The binder covers a surface of the Nudix hydrolase domain of human NUDT12 formed by several β-strands, neighbouring helices, and loops rich in aromatic residues, proline and methionine. It is a 67-residue minibinder with two helices, the second supplying most of the starting interface.

Target sequence: PRVDPVVIMQVIHPDGTKCLLGRQKRFPPGMFTCLAGFIEPGETIEDAVRREVEEESGVKVGHVQYVACQPWPMPSSLMIGCLALAVSTEIKVDKNEIEDARWFTREQVLDVLTKGKQQAFFVPPSRAIAHQLIK

Starting binder: DLIIRILYYPYYYIARIYMRIKEYYEKNAKGNKRIEKILENLEMILEWLKYLIASAKLLSRWVRNNA

Predicted structure:
């Protein structure tokens, strides 16, 4: 049996007011998400979180806290959601890994979650999905 | 919370479609490049939805837990 464990982590700025979100090249335009990556053989959850964040964004992570997990039937995976406290703030995106990463304020995130402001990190899903299916 | 609900229904619906097409492909249509492309596109859309839903859940917890 195969289990595809994936960490997905909300990386919190040392000042507590911002979180780090990123986008991959293949994401629809405007789509940012929490950073995520597969756990590699021999890694703990914390190791994977620290490695993925630093590899993709250059940001160093200290404390990692498990939050929740979400199994997905298609494609089959177990997403392990974590809170990660950054200990550095400089972003150096590895363009071989991701296209962009940015600090987003709590207010920006709140606006998106209340459906008031989606301009910065989410494309409306129905429009993006329809476009991809037509291709 | 509302974003999560809006995203969950498309995920579930597309996942069911994907499963039926994949079953048909495995039983009746192995090697069909057109069907393989359709499966690849559906997988990519499901991955996008997974990342969006999981991100929304984490971000929602963060915003609420600081109250």
């Amino acid at each position: 049996p195969r289990v595809d464990p994936v960490v997905i982590m909300q990386v919190i700025h040392p000042d507590g007011t911002k979180c780090l979100l990123g986008r991959q090249k293949r994401f629809p335009p405007g789509m940012f998400t929490c950073l995520a990556g597969f756990i590699e053989p021999g890694e703990t959850i914390e190791d994977a979180v620290r490695r993925e964040v630093e590899e993709e964004s250059g940001v160093k992570v200290g404390h990692v806290q498990y939050v929740a997990c979400q199994p997905w039937p298609m494609p089959s995976s177990l997403m392990i959601g974590c809170l990660a406290l950054a200990v550095s703030t400089e972003i150096k995106v590895d363009k071989n890994e991701i296209e962009d990463a940015r600090w987003f304020t709590r207010e920006q995130v709140l606006d998106v979650l209340t459906k008031g402001k989606q301009q910065a990190f989410f494309v409306p899903p129905s429009r993006a999905i329809a476009h991809q299916l037509i291709k | 919370d509302l974003i999560i609900r809006i995203l969950y229904y498309p995920y579930y619906y597309i996942a069911r479609i994907y499963m039926r097409i994949k079953e048909y492909y495995e039983k009746n249509a192995k090697g069909n490049k057109r069907i393989e492309k359709i499966l690849e596109n559906l997988e990519m859309i499901l991955e996008w939805l997974k990342y969006l839903i999981a991100s929304a859940k984490l971000l929602s917890r963060w915003v609420r837990n600081n109250a």

All structures and outcomes here come from computation, not from an assay. Each variant is compared with the parent sequence, the best design up to that point.

## Variant 1: Tyr51Lys, Ala54Met, Asn66Ser

In the binder's second helix, Tyr51 lies against target Phe27, Thr33, Ala36 and Met79, Ala54 against target Ile8, and Asn66 against target Arg106. Together, the edits yield a binder predicted to grip the target more firmly.

Lys51 keeps target Thr33 and hydrogen-bonds to Gln24, Met54 extends to target Ala68 and Met79, and Ser66 stays against Arg106. The new bond and fuller hydrophobic packing plausibly help, but the binder also shifts, and no single edit can be credited. All three are carried forward.

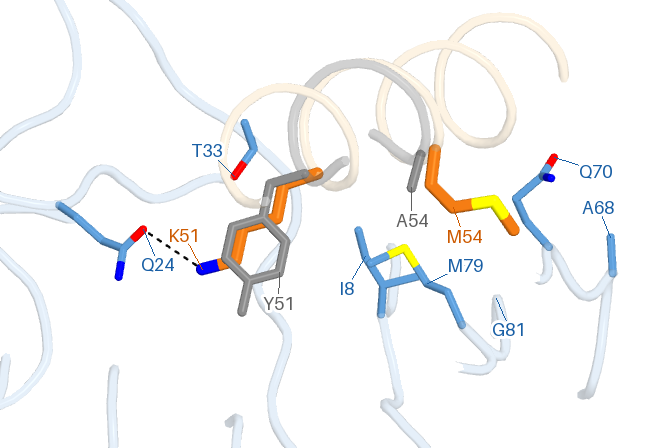
Tyr51Lys and Ala54Met, old side chains gray and new ones orange, with target residues including Ile8, Gln24, Thr33 and Met79 in blue. These views use one predicted model apiece and draw its polar contacts as dashes; some don't hold up in repeat predictions, and the text doesn't count them.

## Variant 2: Ser55Thr

Binder Ser55 touches target Thr33 and Cys34, hydrogen-bonding to the latter's backbone. With Ser55Thr, the binder is expected to bind about as tightly. Threonine preserves the hydroxyl and its bond, while an added contact with target Phe122 brings no evident benefit. The parent sequence stays.

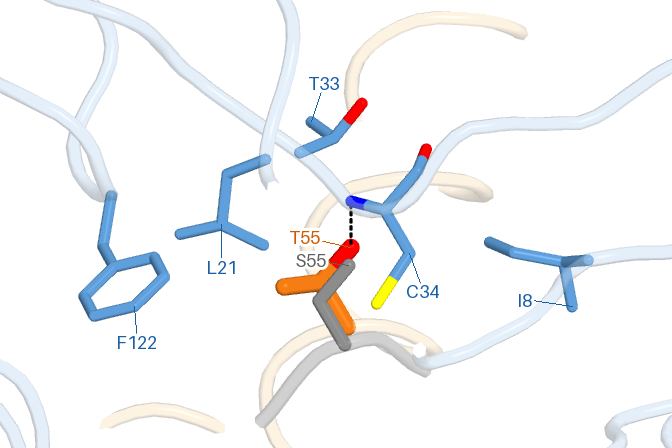
Ser55Thr beside target Thr33, Cys34 and Phe122.

## Variant 3: Ser66Pro

Near the binder's C-terminus, Ser66 rests on target Arg106. The Ser66Pro variant shows essentially unchanged predicted binding. Proline still touches that arginine, although binder Trp62 loses its backbone hydrogen bond to it. So late in the helix, proline probably disturbs little structure. The edit is not kept.

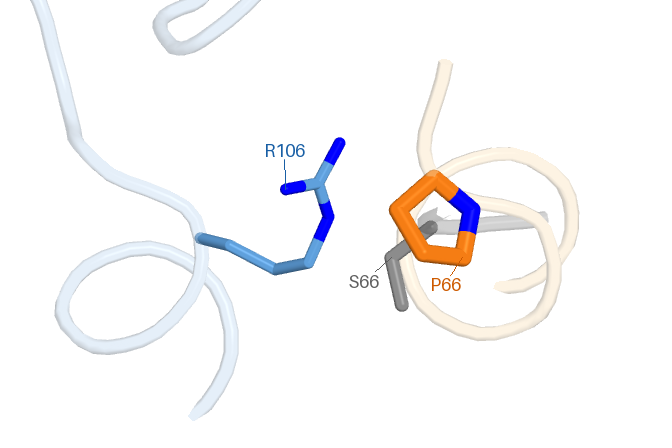
Ser66Pro beside target Arg106.

## Variant 4: Ala15Val, Leu46Phe, Trp62Tyr

Binder Ala15 and Leu46 touch target Met74 and Pro75, respectively, while Trp62 nestles among target Gln10, Ile12, Thr17, Lys18, Cys19, Arg106 and Val109. Against the parent sequence, modelled binding is weaker.

Val15 keeps its contact and Phe46 adds target Met74. Tyr62 hydrogen-bonds to the target backbone at Thr17 and Lys18 but gives up Gln10 and Val109. The smaller ring may fill this site less well, though its effect is not isolated. None of the edits is retained.

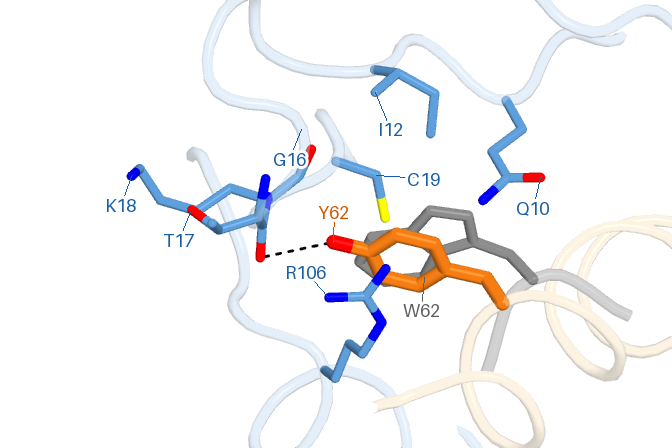
Trp62Tyr among target Gln10, Ile12, Thr17, Lys18 and Arg106.

## Variant 5: Lys51Tyr, Asn65Gln, Ser66Asn

Binder Lys51 bonds to target Gln24, Asn65 has no steady partner, and Ser66 touches target Arg106. The edits yield a binder predicted to hold the target less firmly.

Tyr51 regains target Ala36 and Met79 but loses the Gln24 bond. Gln65 stays free, and the Asn66 backbone bonds to target Arg106. Aromatic packing at position 51 may be a poor exchange for the polar contact. The parent sequence stands.

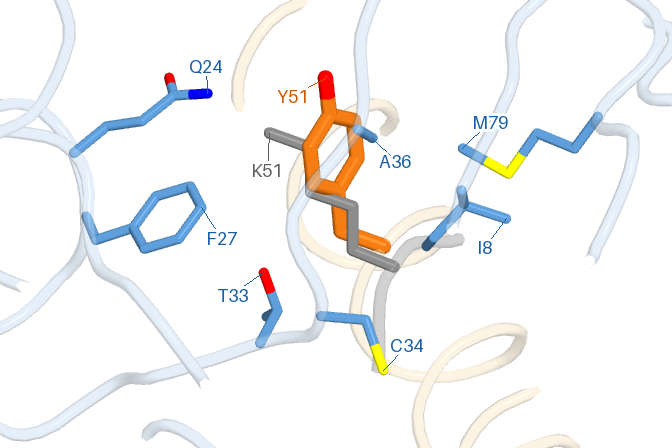
Lys51Tyr with target Gln24, Thr33, Ala36 and Met79.

## Variant 6: Ile45Gly, Glu47Phe, Met54Gln

Binder Ile45 only grazes target Pro125 and Ser126, as Glu47 does target Pro75, whereas Met54 sits against target Ile8, Ala68 and Met79. With these edits, the binder is expected to bind less tightly.

Gly45 makes little contact, Phe47 reaches target Val6 and Phe38, and Gln54 meets target Ile8, Gln70, Trp72 and Met79. Glycine may destabilize the helix, and an amide may suit this largely nonpolar patch poorly. The edits are dropped.

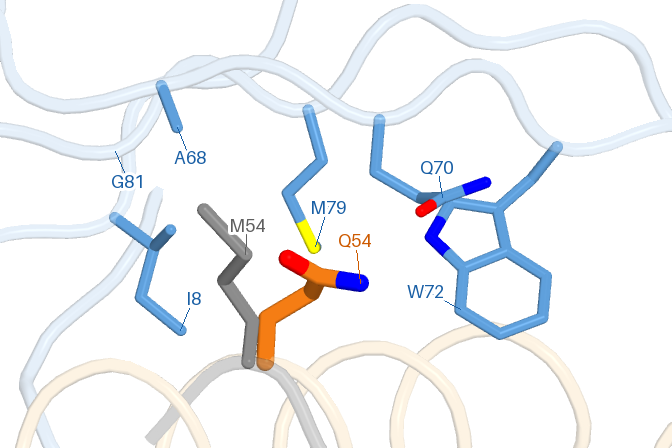
Met54Gln with target Ile8, Ala68, Gln70, Trp72 and Met79.

## Variant 7: Trp48Ile, Leu52His, Ile53Gln

Binder Trp48 covers target Arg26, Phe27 and Pro28; Leu52 meets target Met31, Gly116 and Ala120; and Ile53 touches target Trp72. The variant shows about the same predicted binding.

Ile48, His52 and Gln53 retain target Phe27, Met31 and Trp72, respectively. New contacts from the binder's first helix, including Ile4 and Leu7 on target Pro28, may offset the lost packing. The parent sequence is unchanged.

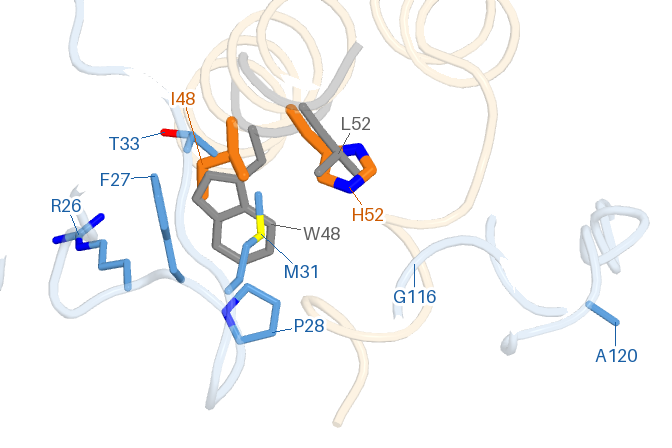
Trp48Ile and Leu52His with target Arg26, Phe27, Pro28 and Met31.

## Variant 8: Tyr11Glu

In the binder's first helix, Tyr11 lies on target Trp72 and Pro73 and hydrogen-bonds to the backbone of Met74. Relative to the parent sequence, Tyr11Glu gives weaker computed binding. Glutamate keeps only the Trp72 contact, probably because a shorter, charged side chain replaces neither the ring's surface nor its hydroxyl. Tyrosine stays.

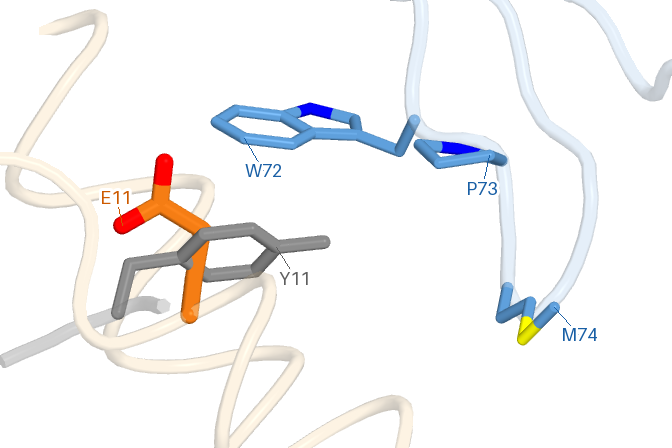
Tyr11Glu beside target Trp72, Pro73 and Met74.

## Variant 9: Pro10Ser

Binder Pro10, also in the first helix, contacts target Ala120 and Phe121. Pro10Ser yields a binder predicted to grip about as firmly. Serine leaves those partners and merely brushes target Arg127, while contacts elsewhere are both gained and lost, perhaps cancelling out. The edit is not adopted.

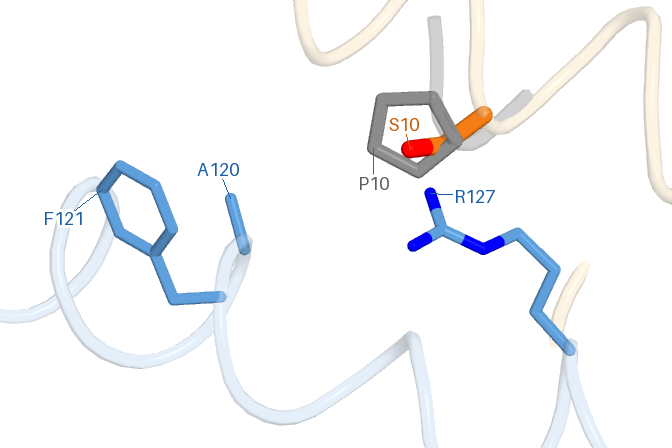
Pro10Ser with target Ala120, Phe121 and Arg127.

## Variant 10: Lys51Tyr, Leu59Ile, Ser66Pro

Binder Leu59 fits among target Gln10, Leu21, Cys34, Val109 and Leu113, while binder Lys51 and Ser66 engage target Gln24 and Arg106. With all three replaced, looser binding is expected.

Tyr51 again lacks the Gln24 bond, Ile59 loses target Gln10 and Leu21, and Pro66 scarcely reaches Arg106. Since Ser66Pro alone is neutral, the other two edits are the likelier causes. All are discarded.

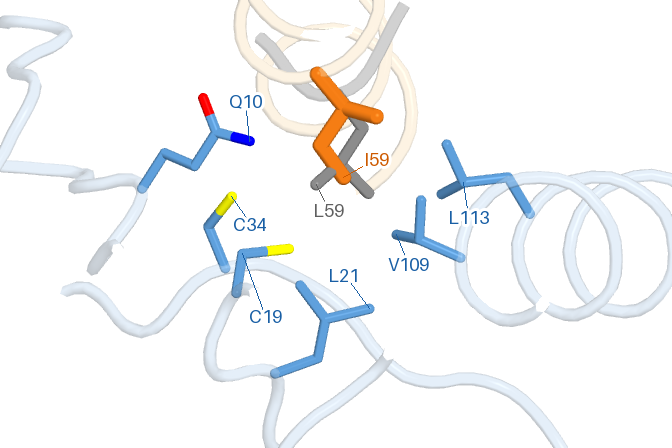
Leu59Ile among target Gln10, Leu21, Cys34, Val109 and Leu113.

## Variant 11: Ser55Thr, Lys57Arg

Binder Ser55 hydrogen-bonds to the backbone of target Cys34, and Lys57 to target Gln70. This variant shows slightly better predicted binding.

Both bonds survive, and nearby binder Leu52 gains target Thr33 and Phe122 while losing Ala120. Because Ser55Thr alone is neutral, the small gain probably comes from arginine, with its broader hydrogen-bonding group, or from the pairing. Both edits join the parent sequence.

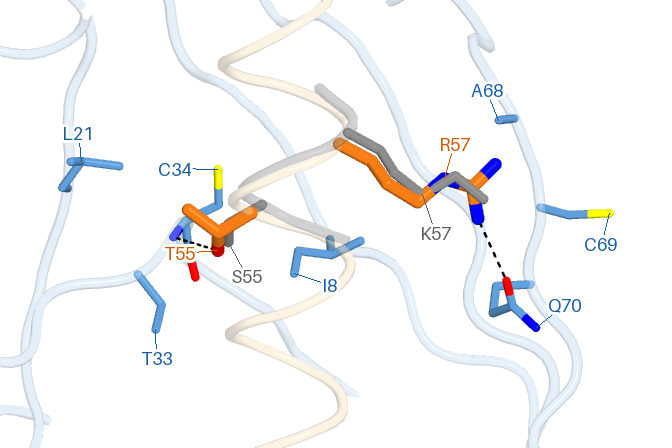
Ser55Thr and Lys57Arg with target Thr33, Cys34 and Gln70.

## Variant 12: Ile14Leu, Met54Pro, Val63Ile

Binder Ile14 has no steady contact, Met54 now touches target Ile8, Gln70 and Met79, and Val63 meets target Val109 and Leu110. Compared with the parent sequence, modelled binding is weaker.

Leu14 grazes target Ile129, and Ile63 meets target Arg106, Val109 and Leu113. Pro54 still reaches target Ile8 and Met79, but lacks the amide hydrogen needed in mid-helix, so backbone distortion is a likely contributor. The edits are set aside.

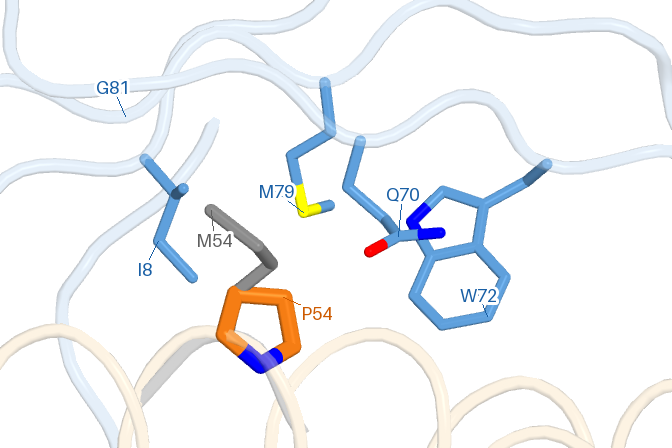
Met54Pro with target Ile8, Gln70, Trp72 and Met79.

## Variant 13: Leu52Val, Ser66Asp

Binder Leu52 contacts target Met31, Thr33 and Phe122, and Ser66 now hydrogen-bonds to target Arg106. The pair of edits yields a slightly less firm predicted grip.

Val52 trades target Thr33 for Val123 and Pro124. Asp66 makes no steady contact, despite a charge complementary to the arginine. That loss, or valine's lower helix propensity, could explain the small decline. Neither edit is kept.

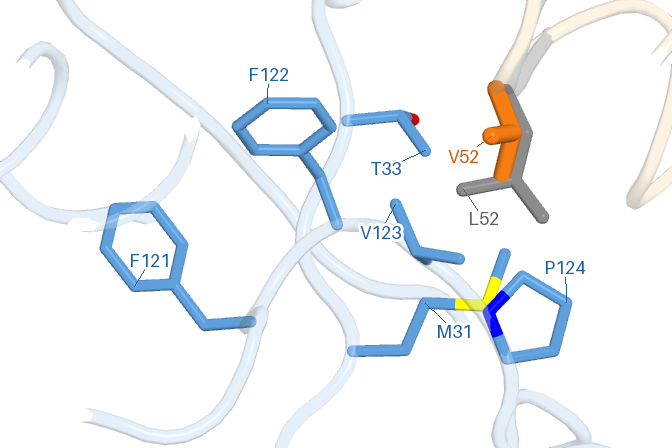
Leu52Val with target Met31, Thr33, Phe122, Val123 and Pro124.

## Variant 14: Glu26Lys, Asn41Ile, Lys51Tyr

Binder Glu26 and Asn41 lack steady partners, while Lys51 engages target Gln24 and Thr33. With these edits, the binder is expected to bind less tightly.

Lys26 remains free, Ile41 reaches target Leu133, and Tyr51 exchanges the Gln24 bond for nonpolar packing. A third decline with different companion edits points toward Lys51Tyr, without isolating it. The parent sequence remains.

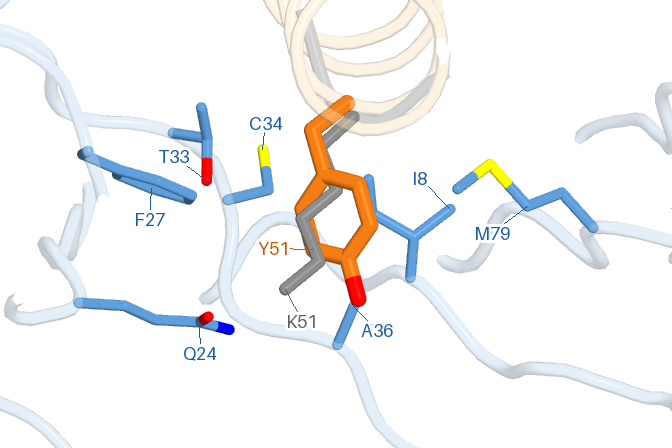
Lys51Tyr near target Gln24, Phe27, Thr33, Ala36 and Met79.

## Variant 15: Pro10Ser

In the present parent sequence, which carries Thr55 and Arg57, binder Pro10 has no steady target contact. The Pro10Ser variant shows better predicted binding.

Serine has no steady partner either, so contacts do not explain the gain. Removing proline may ease the first helix, a benefit possibly masked in variant 9, where proline has packing to lose. The edit is carried forward.

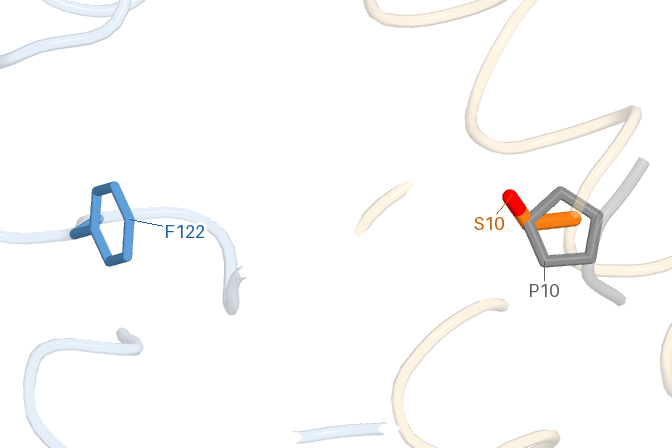
Pro10Ser with target Phe122.

## Variant 16: Met44Ile, Leu59Ile

Binder Met44 lies along target Arg26, and Leu59 touches target Gln10 and Val109. Against the parent sequence, computed binding is weaker.

Ile44 only skims target Arg26 and Phe27, and Ile59 swaps target Gln10 for Leu21. Binder Lys50 also loses its bonds to target Pro75 and Ser77. Two β-branched side chains may fit this helix less well. Neither is retained.

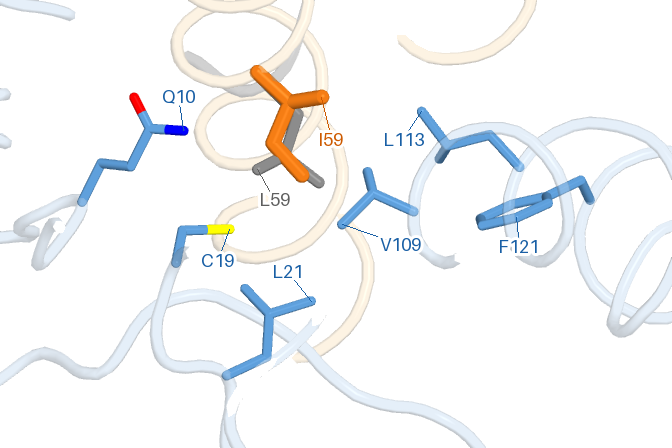
Leu59Ile with target Gln10, Leu21 and Val109.

## What the target favors

The best design carries Pro10Ser, Tyr51Lys, Ala54Met, Ser55Thr, Lys57Arg and Asn66Ser, and is predicted to bind far better than the starting binder.

Final sequence: DLIIRILYYSYYYIARIYMRIKEYYEKNAKGNKRIEKILENLEMILEWLKKLIMTARLLSRWVRNSA

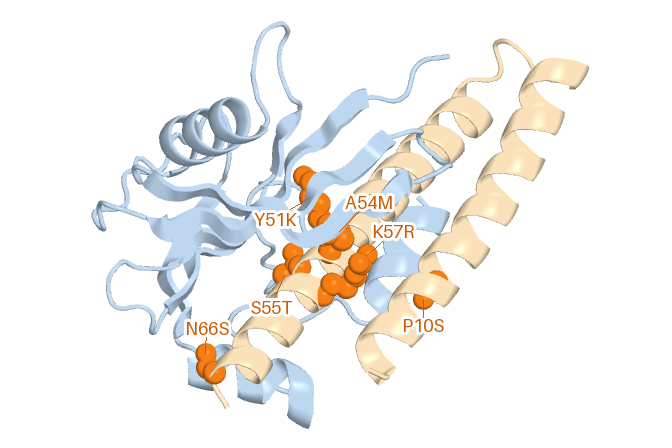
The final complex, with the target pale blue, the binder pale orange, and side chains that differ from the start as orange spheres.

The predictions favor a second helix that lays nonpolar side chains on the target's strands: Met54 on target Ile8 and Met79, Leu58 on target Ile8 and Val67, Leu59 between target Gln10 and Val109, and the large Trp62 ring between target Ile12 and Arg106. Hydrogen-bond donors flank this core, with binder Lys50, Lys51, Thr55 and Arg57 meeting target Ser77, Gln24, the Cys34 backbone and Gln70, respectively. In the first helix, they favor Tyr11 against target Trp72 and Pro73 and, in the final background, serine at position 10.

Binder positions 48, 52, 53 and 66 tolerate some change. The predictions argue directly against glutamate at 11. On the less certain evidence of combined edits, they also disfavor tyrosine at 51 or 62, glutamine or proline at 54, glycine at 45 and isoleucine at 59.